# Antibody Fv variants against a DUF3303 protein

The target is a DUF3303 domain-containing protein from Actinomycetes. Its site spans strands, loops and part of a helix, and mixes acidic side chains with threonines and nonpolar patches.

Target sequence: MKYVISWLAKPSLGEAEIARSLQVFGKWTPSETVTFEQFLGRADARGGFAVVTTDDVNAVVRDMAIFGTWFDMDVVPVVEVGDLAAISGEALAFIASVG

Starting Fv: VH: QVQLVQSGAEVKKPGASVKVSCKASGYTFTKHEMHWVRQAPGQGLEWMGRINIVMDYTKYAPRLQDRVTMTRDTSTSTVYMELSSLRSEDTAVYYCARYGVSDDDSDYGFAYWGQGTTVTVSS VL: DVVMTQSPLSLPVTLGQPASISCKSSQSVLYSSGINYLNWFQQRPGQSPRRLIYKASNRASGVPDRFSGSGSGTDFTLKISRVEAEDVGVYYCMQSLHSPRTFGQGTRLEIK

Computed backbone of the complex, before any changes:
Amino acid sequence: MKYVISWLAKPSLGEAEIARSLQVFGKWTPSETVTFEQFLGRADARGGFAVVTTDDVNAVVRDMAIFGTWFDMDVVPVVEVGDLAAISGEALAFIASVG
Amino acid sequence: QVQLVQSGAEVKKPGASVKVSCKASGYTFTKHEMHWVRQAPGQGLEWMGRINIVMDYTKYAPRLQDRVTMTRDTSTSTVYMELSSLRSEDTAVYYCARYGVSDDDSDYGFAYWGQGTTVTVSS
Amino acid sequence: DVVMTQSPLSLPVTLGQPASISCKSSQSVLYSSGINYLNWFQQRPGQSPRRLIYKASNRASGVPDRFSGSGSGTDFTLKISRVEAEDVGVYYCMQSLHSPRTFGQGTRLEIK
């Protein structure tokens, strides 16, 4: 399963909290069961994005719990756009068949 | 078509270093990790470590962690494995292998391997 | 390190007969998701390893259906229903849940 993770620094963060989060990030070890495919910072420096693939969402939850102290974390399961388009077409066909 | 093409055979003396390259093609380089596995003559497979391409994060087997370095160059889609302070027991064939944990059968595990690079360490 | 123990280490087989290879791990490779992070590889003479089975029982694309994997937790089996001449080589199990990743010692399959 592929996930898009986004994080945004909480409004209450000052210099000390930011410094602490960077220290924690420096010691953090990614899970063996998660592959990062993209890892990007926001140009406004308020957070970032990652694209990860895993068959174990609990590894993502663990990482969110570590960094959730400093960041508002969103995790969104995603599919390829081509697959979404095909699924949407099937849904429309079913809708059309009702009735 | 996924291909992993490794650099040619190396002959080294004890105490030297070797740097083996693995050039990837046929897929988006940043979407998969690269692992290294070696095989001494007549012996089994030994996992050496991994590099995550997008994060530039590495993890090495504890037995090798003081001597191995893995790097990547995204502009050339190439991963490097450097082993320092070579010993005769480092004589082996060294493989790169693409690794992933996706749902897609083609991406899971070590689906693709390089051809291997023979490194001979002789005094 | 998780130790992966294969048996037998040498497996002479008559053509057309079944073969069975055992792999035991010193720690469970079954994760809470229900996935067994256990893989099987074939290495033919002079070649790179080839993926046969992933997640204990899933046959990789292009692998003949005479190959099958089974087991869970710490005990796993690779079976070849009818051995063919092209099956000669060394077979390895590997766990991918725990770091470092570790392989079994290998099982050399030969035609007698």
């Amino acid at each position: 399963m592929k996930y898009v993770i986004s994080w945004l620094a909480k409004p209450s963060l000052g210099e000390a909290e930011i410094a602490r989060s960077l220290q924690v990030f420096g010691k953090w070890t990614p899970s063996e069961t998660v592959t990062f495919e993209q890892f990007l910072g926001r140009a406004d420096a308020r957070g970032g994005f990652a694209v990860v693939t895993t068959d174990d969402v609990n590894a993502v939850v663990r990482d969110m719990a570590i960094f959730g102290t400093w960041f508002d974390m969103d995790v969104v399961p995603v599919v390829e756009v081509g697959d979404l388009a095909a699924i949407s077409g099937e849904a429309l066909a079913f809708i059309a068949s009702v009735g | 078509q996924v291909q992993l093409v490794q650099s040619g055979a190396e002959v080294k003396k004890p105490g030297a270093s070797v740097k083996v390259s693995c050039k990837a093609s046929g897929y988006t380089f940043t979407k998969h990790e690269m692992h290294w596995v070696r095989q001494a003559p007549g012996q089994g497979l030994e996992w050496m470590g991994r590099i995550n391409i997008v994060m530039d994060y590495t993890k090495y087997a504890p037995r090798l962690q003081d001597r191995v370095t893995m790097t990547r160059d995204t502009s050339t889609s190439t991963v490097y494995m450097e082993l320092s302070s070579l010993r005769s027991e480092d004589t082996a064939v060294y493989y790169c292998a693409r690794y992933g944990v996706s749902d897609d059968d083609s991406d899971y595990g070590f689906a693709y391997w390089g051809q291997g690079t023979t490194v001979t360490v002789s005094s | 390190d998780v130790v992966m123990t294969q048996s037998p280490l040498s497996l002479p087989v008559t053509l057309g007969q079944p073969a069975s290879i055992s792999c035991k791990s010193s720690q469970s490779v079954l994760y809470s998701s229900g996935i067994n992070y256990l893989n099987w590889f074939q290495q033919r003479p002079g070649q790179s390893p080839r993926r046969l089975i992933y997640k204990a029982s899933n046959r990789a694309s292009g692998v003949p259906d005479r190959f099958s994997g089974s087991g869970s937790g710490t005990d796993f089996t690779l079976k070849i229903s009818r051995v063919e001449a092209e099956d000669v080589g060394v077979y390895y199990c590997m766990q991918s849940l725990h770091s470092p990743r570790t392989f079994g010692q290998g099982t050399r399959l030969e035609i007698k």

Numbering is sequential along each chain. The site mainly comprises target Trp28 to Phe39 and Thr53 to Asn58. All structures and outcomes are computed rather than measured, and real binding may differ. Each candidate is made from, and compared with, the parent, the best design so far.

(1) The first candidate has histidine in place of heavy-chain Gly100, a CDR-H3 residue with no consistent target contact. Predicted binding after the edit is improved, and His100 is carried forward. The histidine lies against target Thr35 and Thr53 and hydrogen-bonds to Glu37, while the heavy-chain Val101 backbone gains a hydrogen bond to target Thr35. The ring probably fills a polar space that glycine leaves empty.

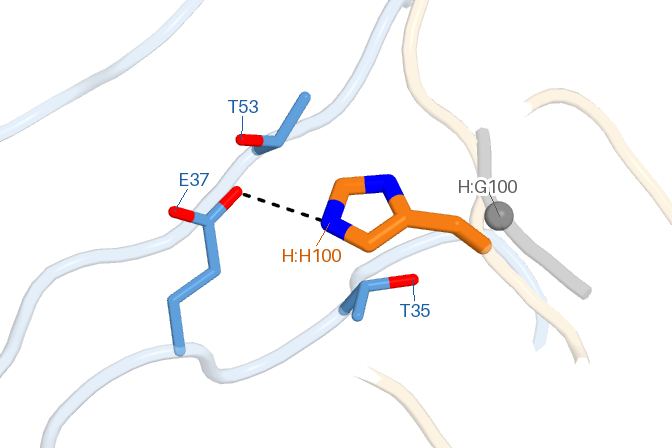
Histidine (orange) in place of heavy-chain Gly100 (gray), with target Thr35, Glu37 and Thr53 (blue). Dashes in these pictures mark polar contacts in a single prediction; the text goes by what most predictions agree on, which may be fewer bonds.

(2) Tryptophan stands in place of heavy-chain Lys31, which in CDR-H1 touches target Glu37 and sits near the like-charged target Lys2. Predicted affinity is diminished versus the parent, which is kept. Tryptophan still touches Glu37, but heavy-chain Arg50 loses its hydrogen bond to the target Pro30 backbone. The bulky indole may shift the fit.

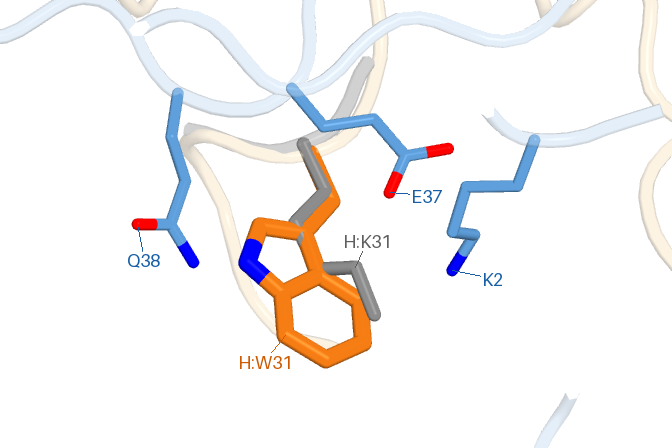
Tryptophan in place of heavy-chain Lys31, with target Lys2, Glu37 and Gln38.

(3) This candidate has arginine in place of heavy-chain Tyr99, a CDR-H3 residue that grazes target Glu32 and Thr35. With this edit, the complex is expected to be far less stable, and Tyr99 stays. No reliable binding geometry emerges, so contacts cannot explain the loss. Tyrosine may support the loop's shape.

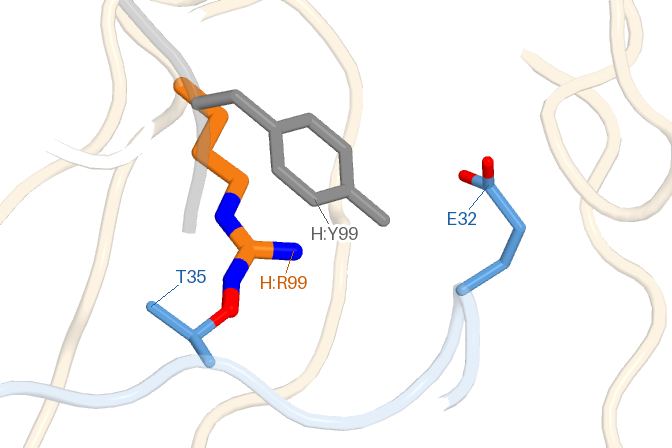
Arginine in place of heavy-chain Tyr99, with target Glu32 and Thr35.

(4) Proline is put in place of heavy-chain Tyr57, which in CDR-H2 rests on target Pro30. The variant shows poorer predicted binding and is dropped. Its placement on the target is uncertain; proline's constrained backbone may distort CDR-H2.

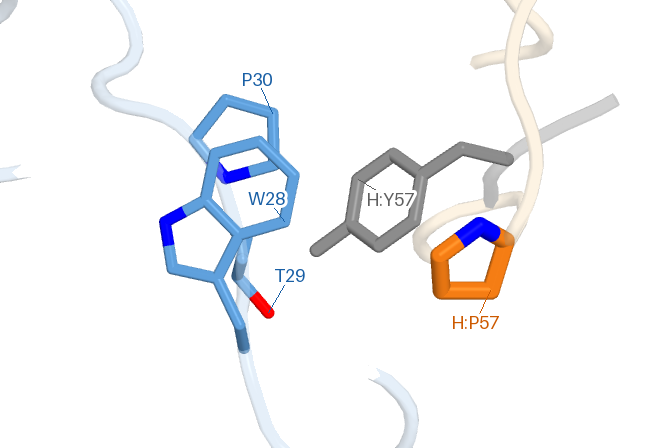
Proline in place of heavy-chain Tyr57, with target Trp28, Thr29 and Pro30.

(5) The heavy chain takes glutamine in place of His100 and threonine in place of Val101. Histidine contacts target Thr35, Glu37 and Thr53, and valine covers Thr33 to Thr35 and Thr53. The change is neutral for modelled binding and is not kept. Gln100 hydrogen-bonds to target Thr53 rather than Glu37, and Thr101 bonds to Thr35 and Thr53. New polar contacts plausibly offset lost packing.

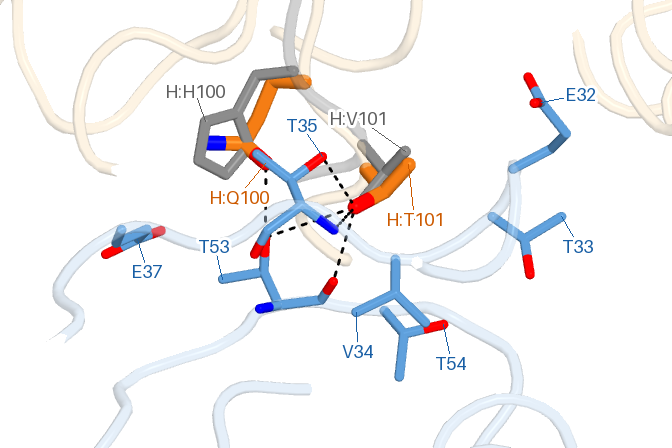
Glutamine and threonine in place of heavy-chain His100 and Val101, with target Thr33, Thr35, Glu37 and Thr53.

(6) Phenylalanine stands in place of both heavy-chain Arg50 and Tyr57 in CDR-H2. Arginine pairs with target Glu32 and bonds to the backbone of Pro30, the residue that tyrosine touches. Predicted binding after these edits is reduced, so the parent stays. Phe50 only brushes Glu32, which gains a salt bridge from heavy-chain Lys59, and Phe57 meets target Thr29 and Pro30. A nonpolar ring may suit Glu32 poorly, but neither edit is isolated.

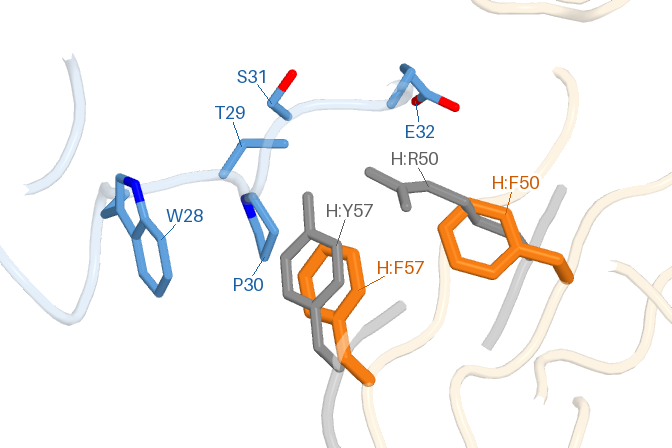
Phenylalanines in place of heavy-chain Arg50 and Tyr57, with target Trp28 to Glu32.

(7) This candidate has lysine in place of heavy-chain Tyr99 and valine in place of heavy-chain Asp103. Tyrosine lightly contacts target Glu32 and Thr35, and aspartate lies near the like-charged target Asp55. Predicted affinity is greatly diminished, and both edits are discarded. The complex cannot be modelled with confidence. The resemblance to candidate 3 points to position 99, though valine may contribute.

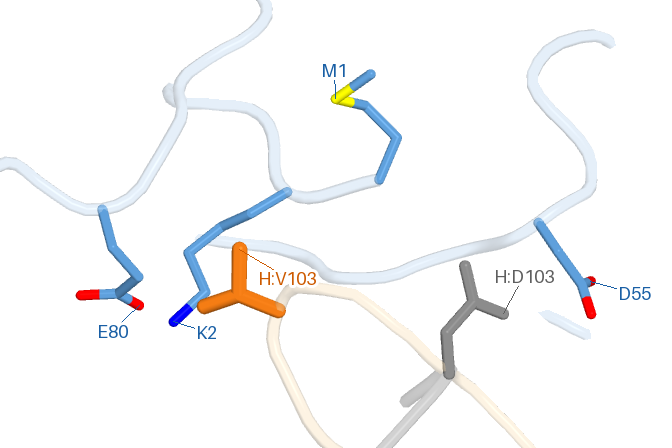
Valine in place of heavy-chain Asp103, overlaid on the parent's pose, with target Met1, Lys2, Asp55 and Glu80.

(8) Arginine is put in place of light-chain Ser32, a CDR-L1 residue hydrogen-bonded to target Asn58. The complex is expected to be about as stable as before, and Ser32 stays. Arginine forms a salt bridge with target Asp56, but heavy-chain Arg50 and light-chain Arg101 lose bonds to the target backbone. Gains and losses appear to cancel.

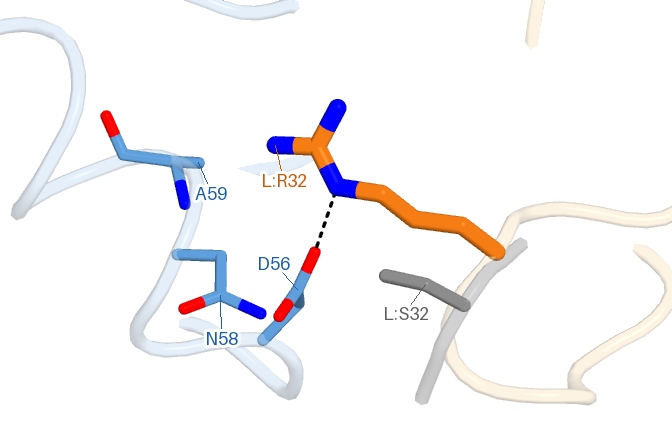
Arginine in place of light-chain Ser32, with target Asp56, Asn58 and Ala59.

(9) Lysine stands in place of heavy-chain Arg50, the partner of target Glu32 and the Pro30 backbone. The variant shows essentially unchanged predicted binding and is not adopted. Lysine keeps the salt bridge without the backbone bond, suggesting that this bond is dispensable.

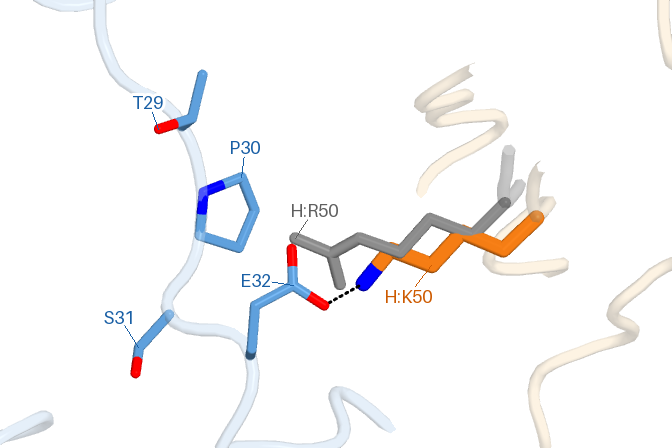
Lysine in place of heavy-chain Arg50, with target Pro30 and Glu32.

(10) This candidate has asparagine in place of heavy-chain Asp103, whose charge lies close to target Asp55. The change is neutral for computed binding, and Asp103 stays. Asparagine makes only marginal contact with Asp55, so any repulsion it relieves is probably weak.

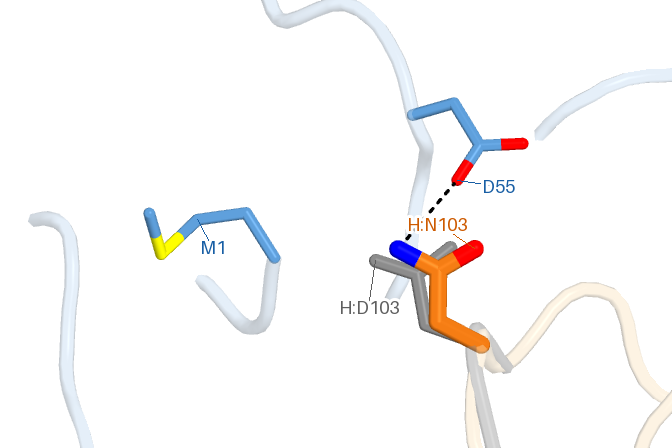
Asparagine in place of heavy-chain Asp103, with target Met1 and Asp55.

(11) Heavy-chain CDR-H2 takes isoleucine in place of Asn52 and leucine in place of Tyr57. Asparagine hydrogen-bonds to the target Phe36 backbone, and tyrosine rests on Pro30. Predicted binding after these edits is improved, and both join the parent. Both new side chains press against target Pro30. Heavy-chain Arg50 loses its bonds to Pro30 and Glu32, while heavy-chain Lys59 takes up the Glu32 salt bridge. Nonpolar packing around the proline likely outweighs the lost bonds, although neither edit can be credited alone.

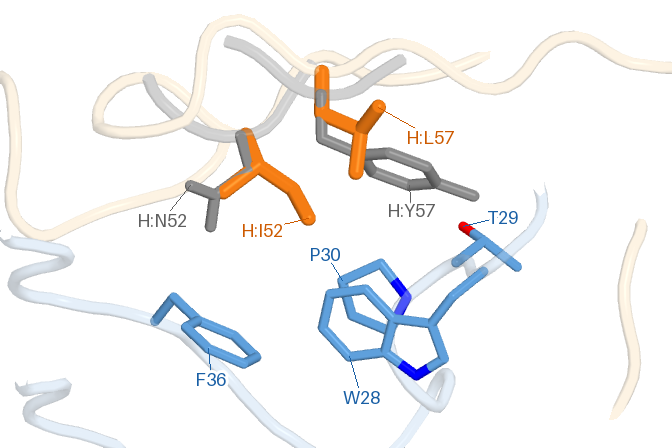
Isoleucine and leucine in place of heavy-chain Asn52 and Tyr57, with target Pro30 and Phe36.

(12) Threonine is put in place of heavy-chain Tyr108, a CDR-H3 residue that skims target Asp55. Predicted affinity is retained, and the parent stays. Threonine has no lasting target contact. Heavy-chain Val101 gains contacts with target Thr53, while heavy-chain Asp103 loses its bond to the target Met1 backbone. Position 108 seems peripheral.

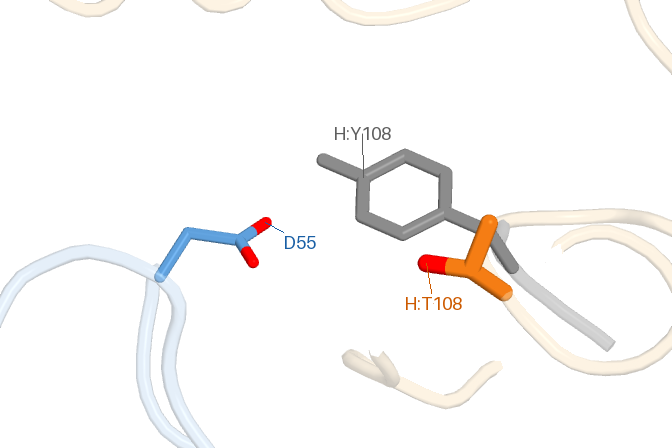
Threonine in place of heavy-chain Tyr108, with target Asp55.

(13) This candidate has arginine in place of light-chain Tyr37, which in CDR-L1 lies against target Thr33. The complex is expected to be about equally stable, and the edit is not kept. Arginine still touches Thr33 and pairs with target Asp55, but light-chain Ser32, Ser33 and Arg101 lose hydrogen bonds. These losses may offset the salt bridge.

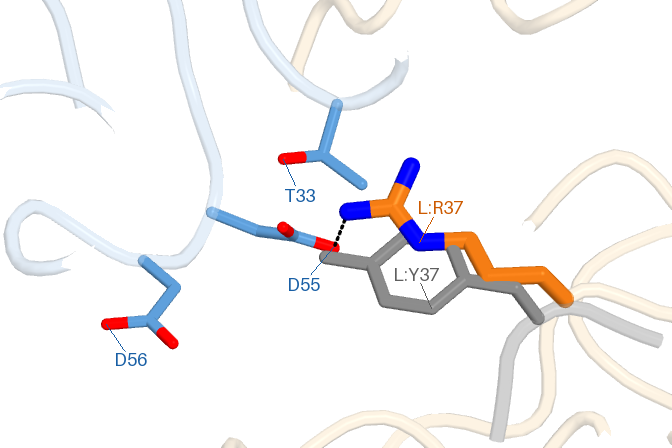
Arginine in place of light-chain Tyr37, with target Thr33, Asp55 and Asp56.

(14) Serine stands in place of light-chain Tyr31, a CDR-L1 residue resting on target Asp56. The variant shows better predicted binding and becomes the parent. Ser31 hardly reaches Asp56, but light-chain Ser33 gains hydrogen bonds to the side chain and backbone of target Asn58, and heavy-chain Val101 again meets target Thr53. Removing the ring probably lets the loop settle closer.

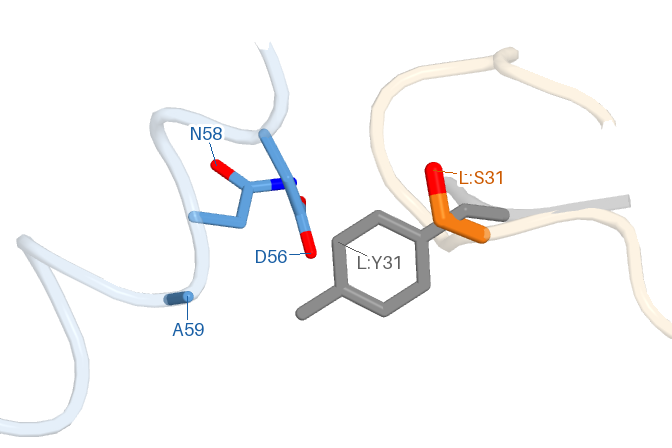
Serine in place of light-chain Tyr31, with target Asp56, Asn58 and Ala59.

(15) Tyrosine is put in place of heavy-chain Lys31, which touches target Glu37. The change is neutral for predicted binding, and Lys31 stays. Tyrosine preserves that contact, while light-chain Ser33 loses its bond to the target Asn58 side chain. Positive charge seems unnecessary here, and tryptophan's result on an earlier parent may reflect its greater size.

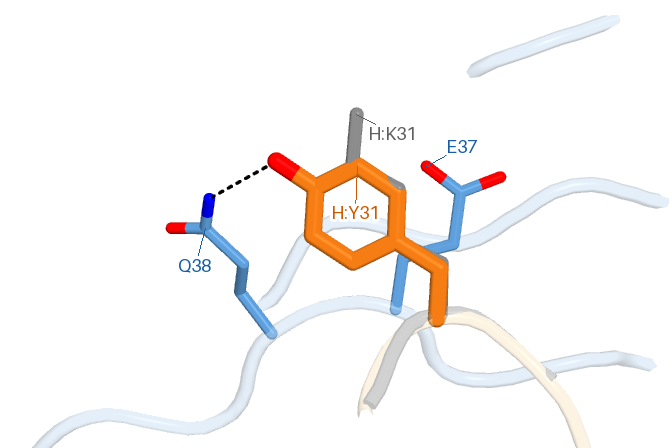
Tyrosine in place of heavy-chain Lys31, with target Glu37 and Gln38.

(16) The light chain takes lysine in place of Tyr37 and tyrosine in place of Lys55. Tyr37 touches target Thr33 and hydrogen-bonds to Asp55, with which Lys55, in CDR-L2, forms a salt bridge. Predicted binding after these edits is about unchanged, and neither is kept. Lys37 now supplies the salt bridge and Tyr55 the hydrogen bond, while light-chain Ser33 releases target Asn58. Asp55 apparently accepts its partners in either arrangement.

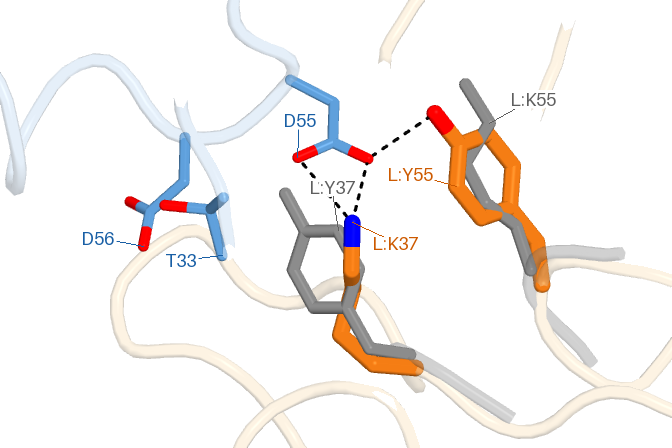
Lysine and tyrosine in place of light-chain Tyr37 and Lys55, with target Thr33, Asp55 and Asp56.

The best design overall is candidate 14, carrying heavy-chain Ile52, Leu57 and His100 and light-chain Ser31. It is predicted to bind far better than the start, with moderate confidence in the modelled interface.

Final Fv: VH: QVQLVQSGAEVKKPGASVKVSCKASGYTFTKHEMHWVRQAPGQGLEWMGRIIIVMDLTKYAPRLQDRVTMTRDTSTSTVYMELSSLRSEDTAVYYCARYHVSDDDSDYGFAYWGQGTTVTVSS VL: DVVMTQSPLSLPVTLGQPASISCKSSQSVLSSSGINYLNWFQQRPGQSPRRLIYKASNRASGVPDRFSGSGSGTDFTLKISRVEAEDVGVYYCMQSLHSPRTFGQGTRLEIK

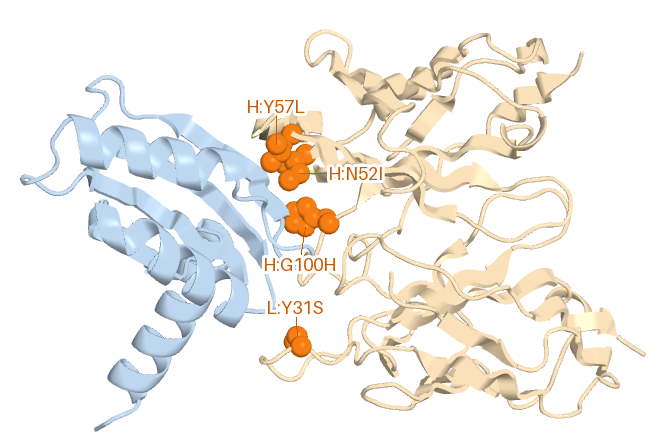
The final complex, with the target pale blue, the binder pale orange and side chains that differ from the start as orange spheres.

Against this target, the predictions favor aliphatic side chains at heavy-chain positions 52 and 57 around target Pro30, with heavy-chain Val54 and Met55 covering target Phe36 to Phe39. At target Thr35 and Thr53, they favor a polar side chain that both packs and hydrogen-bonds from heavy-chain position 100, beside a small branched residue at 101. Histidine with valine and glutamine with threonine fare alike.

In the light chain, they favor a small residue at 31, with Ser32 and Ser33 bonding to target Asn58, and a hydrogen-bond donor plus a positive charge at 37 and 55 facing target Asp55. Light-chain Arg101 pairs with target Glu32.

Although the site is acidic, extra positive charge brings no predicted gain. The predictions disfavor tryptophan at heavy-chain position 31, proline at 57, paired phenylalanines at 50 and 57 and, most strongly, a basic residue in place of heavy-chain Tyr99, despite that tyrosine's slight contact with the target.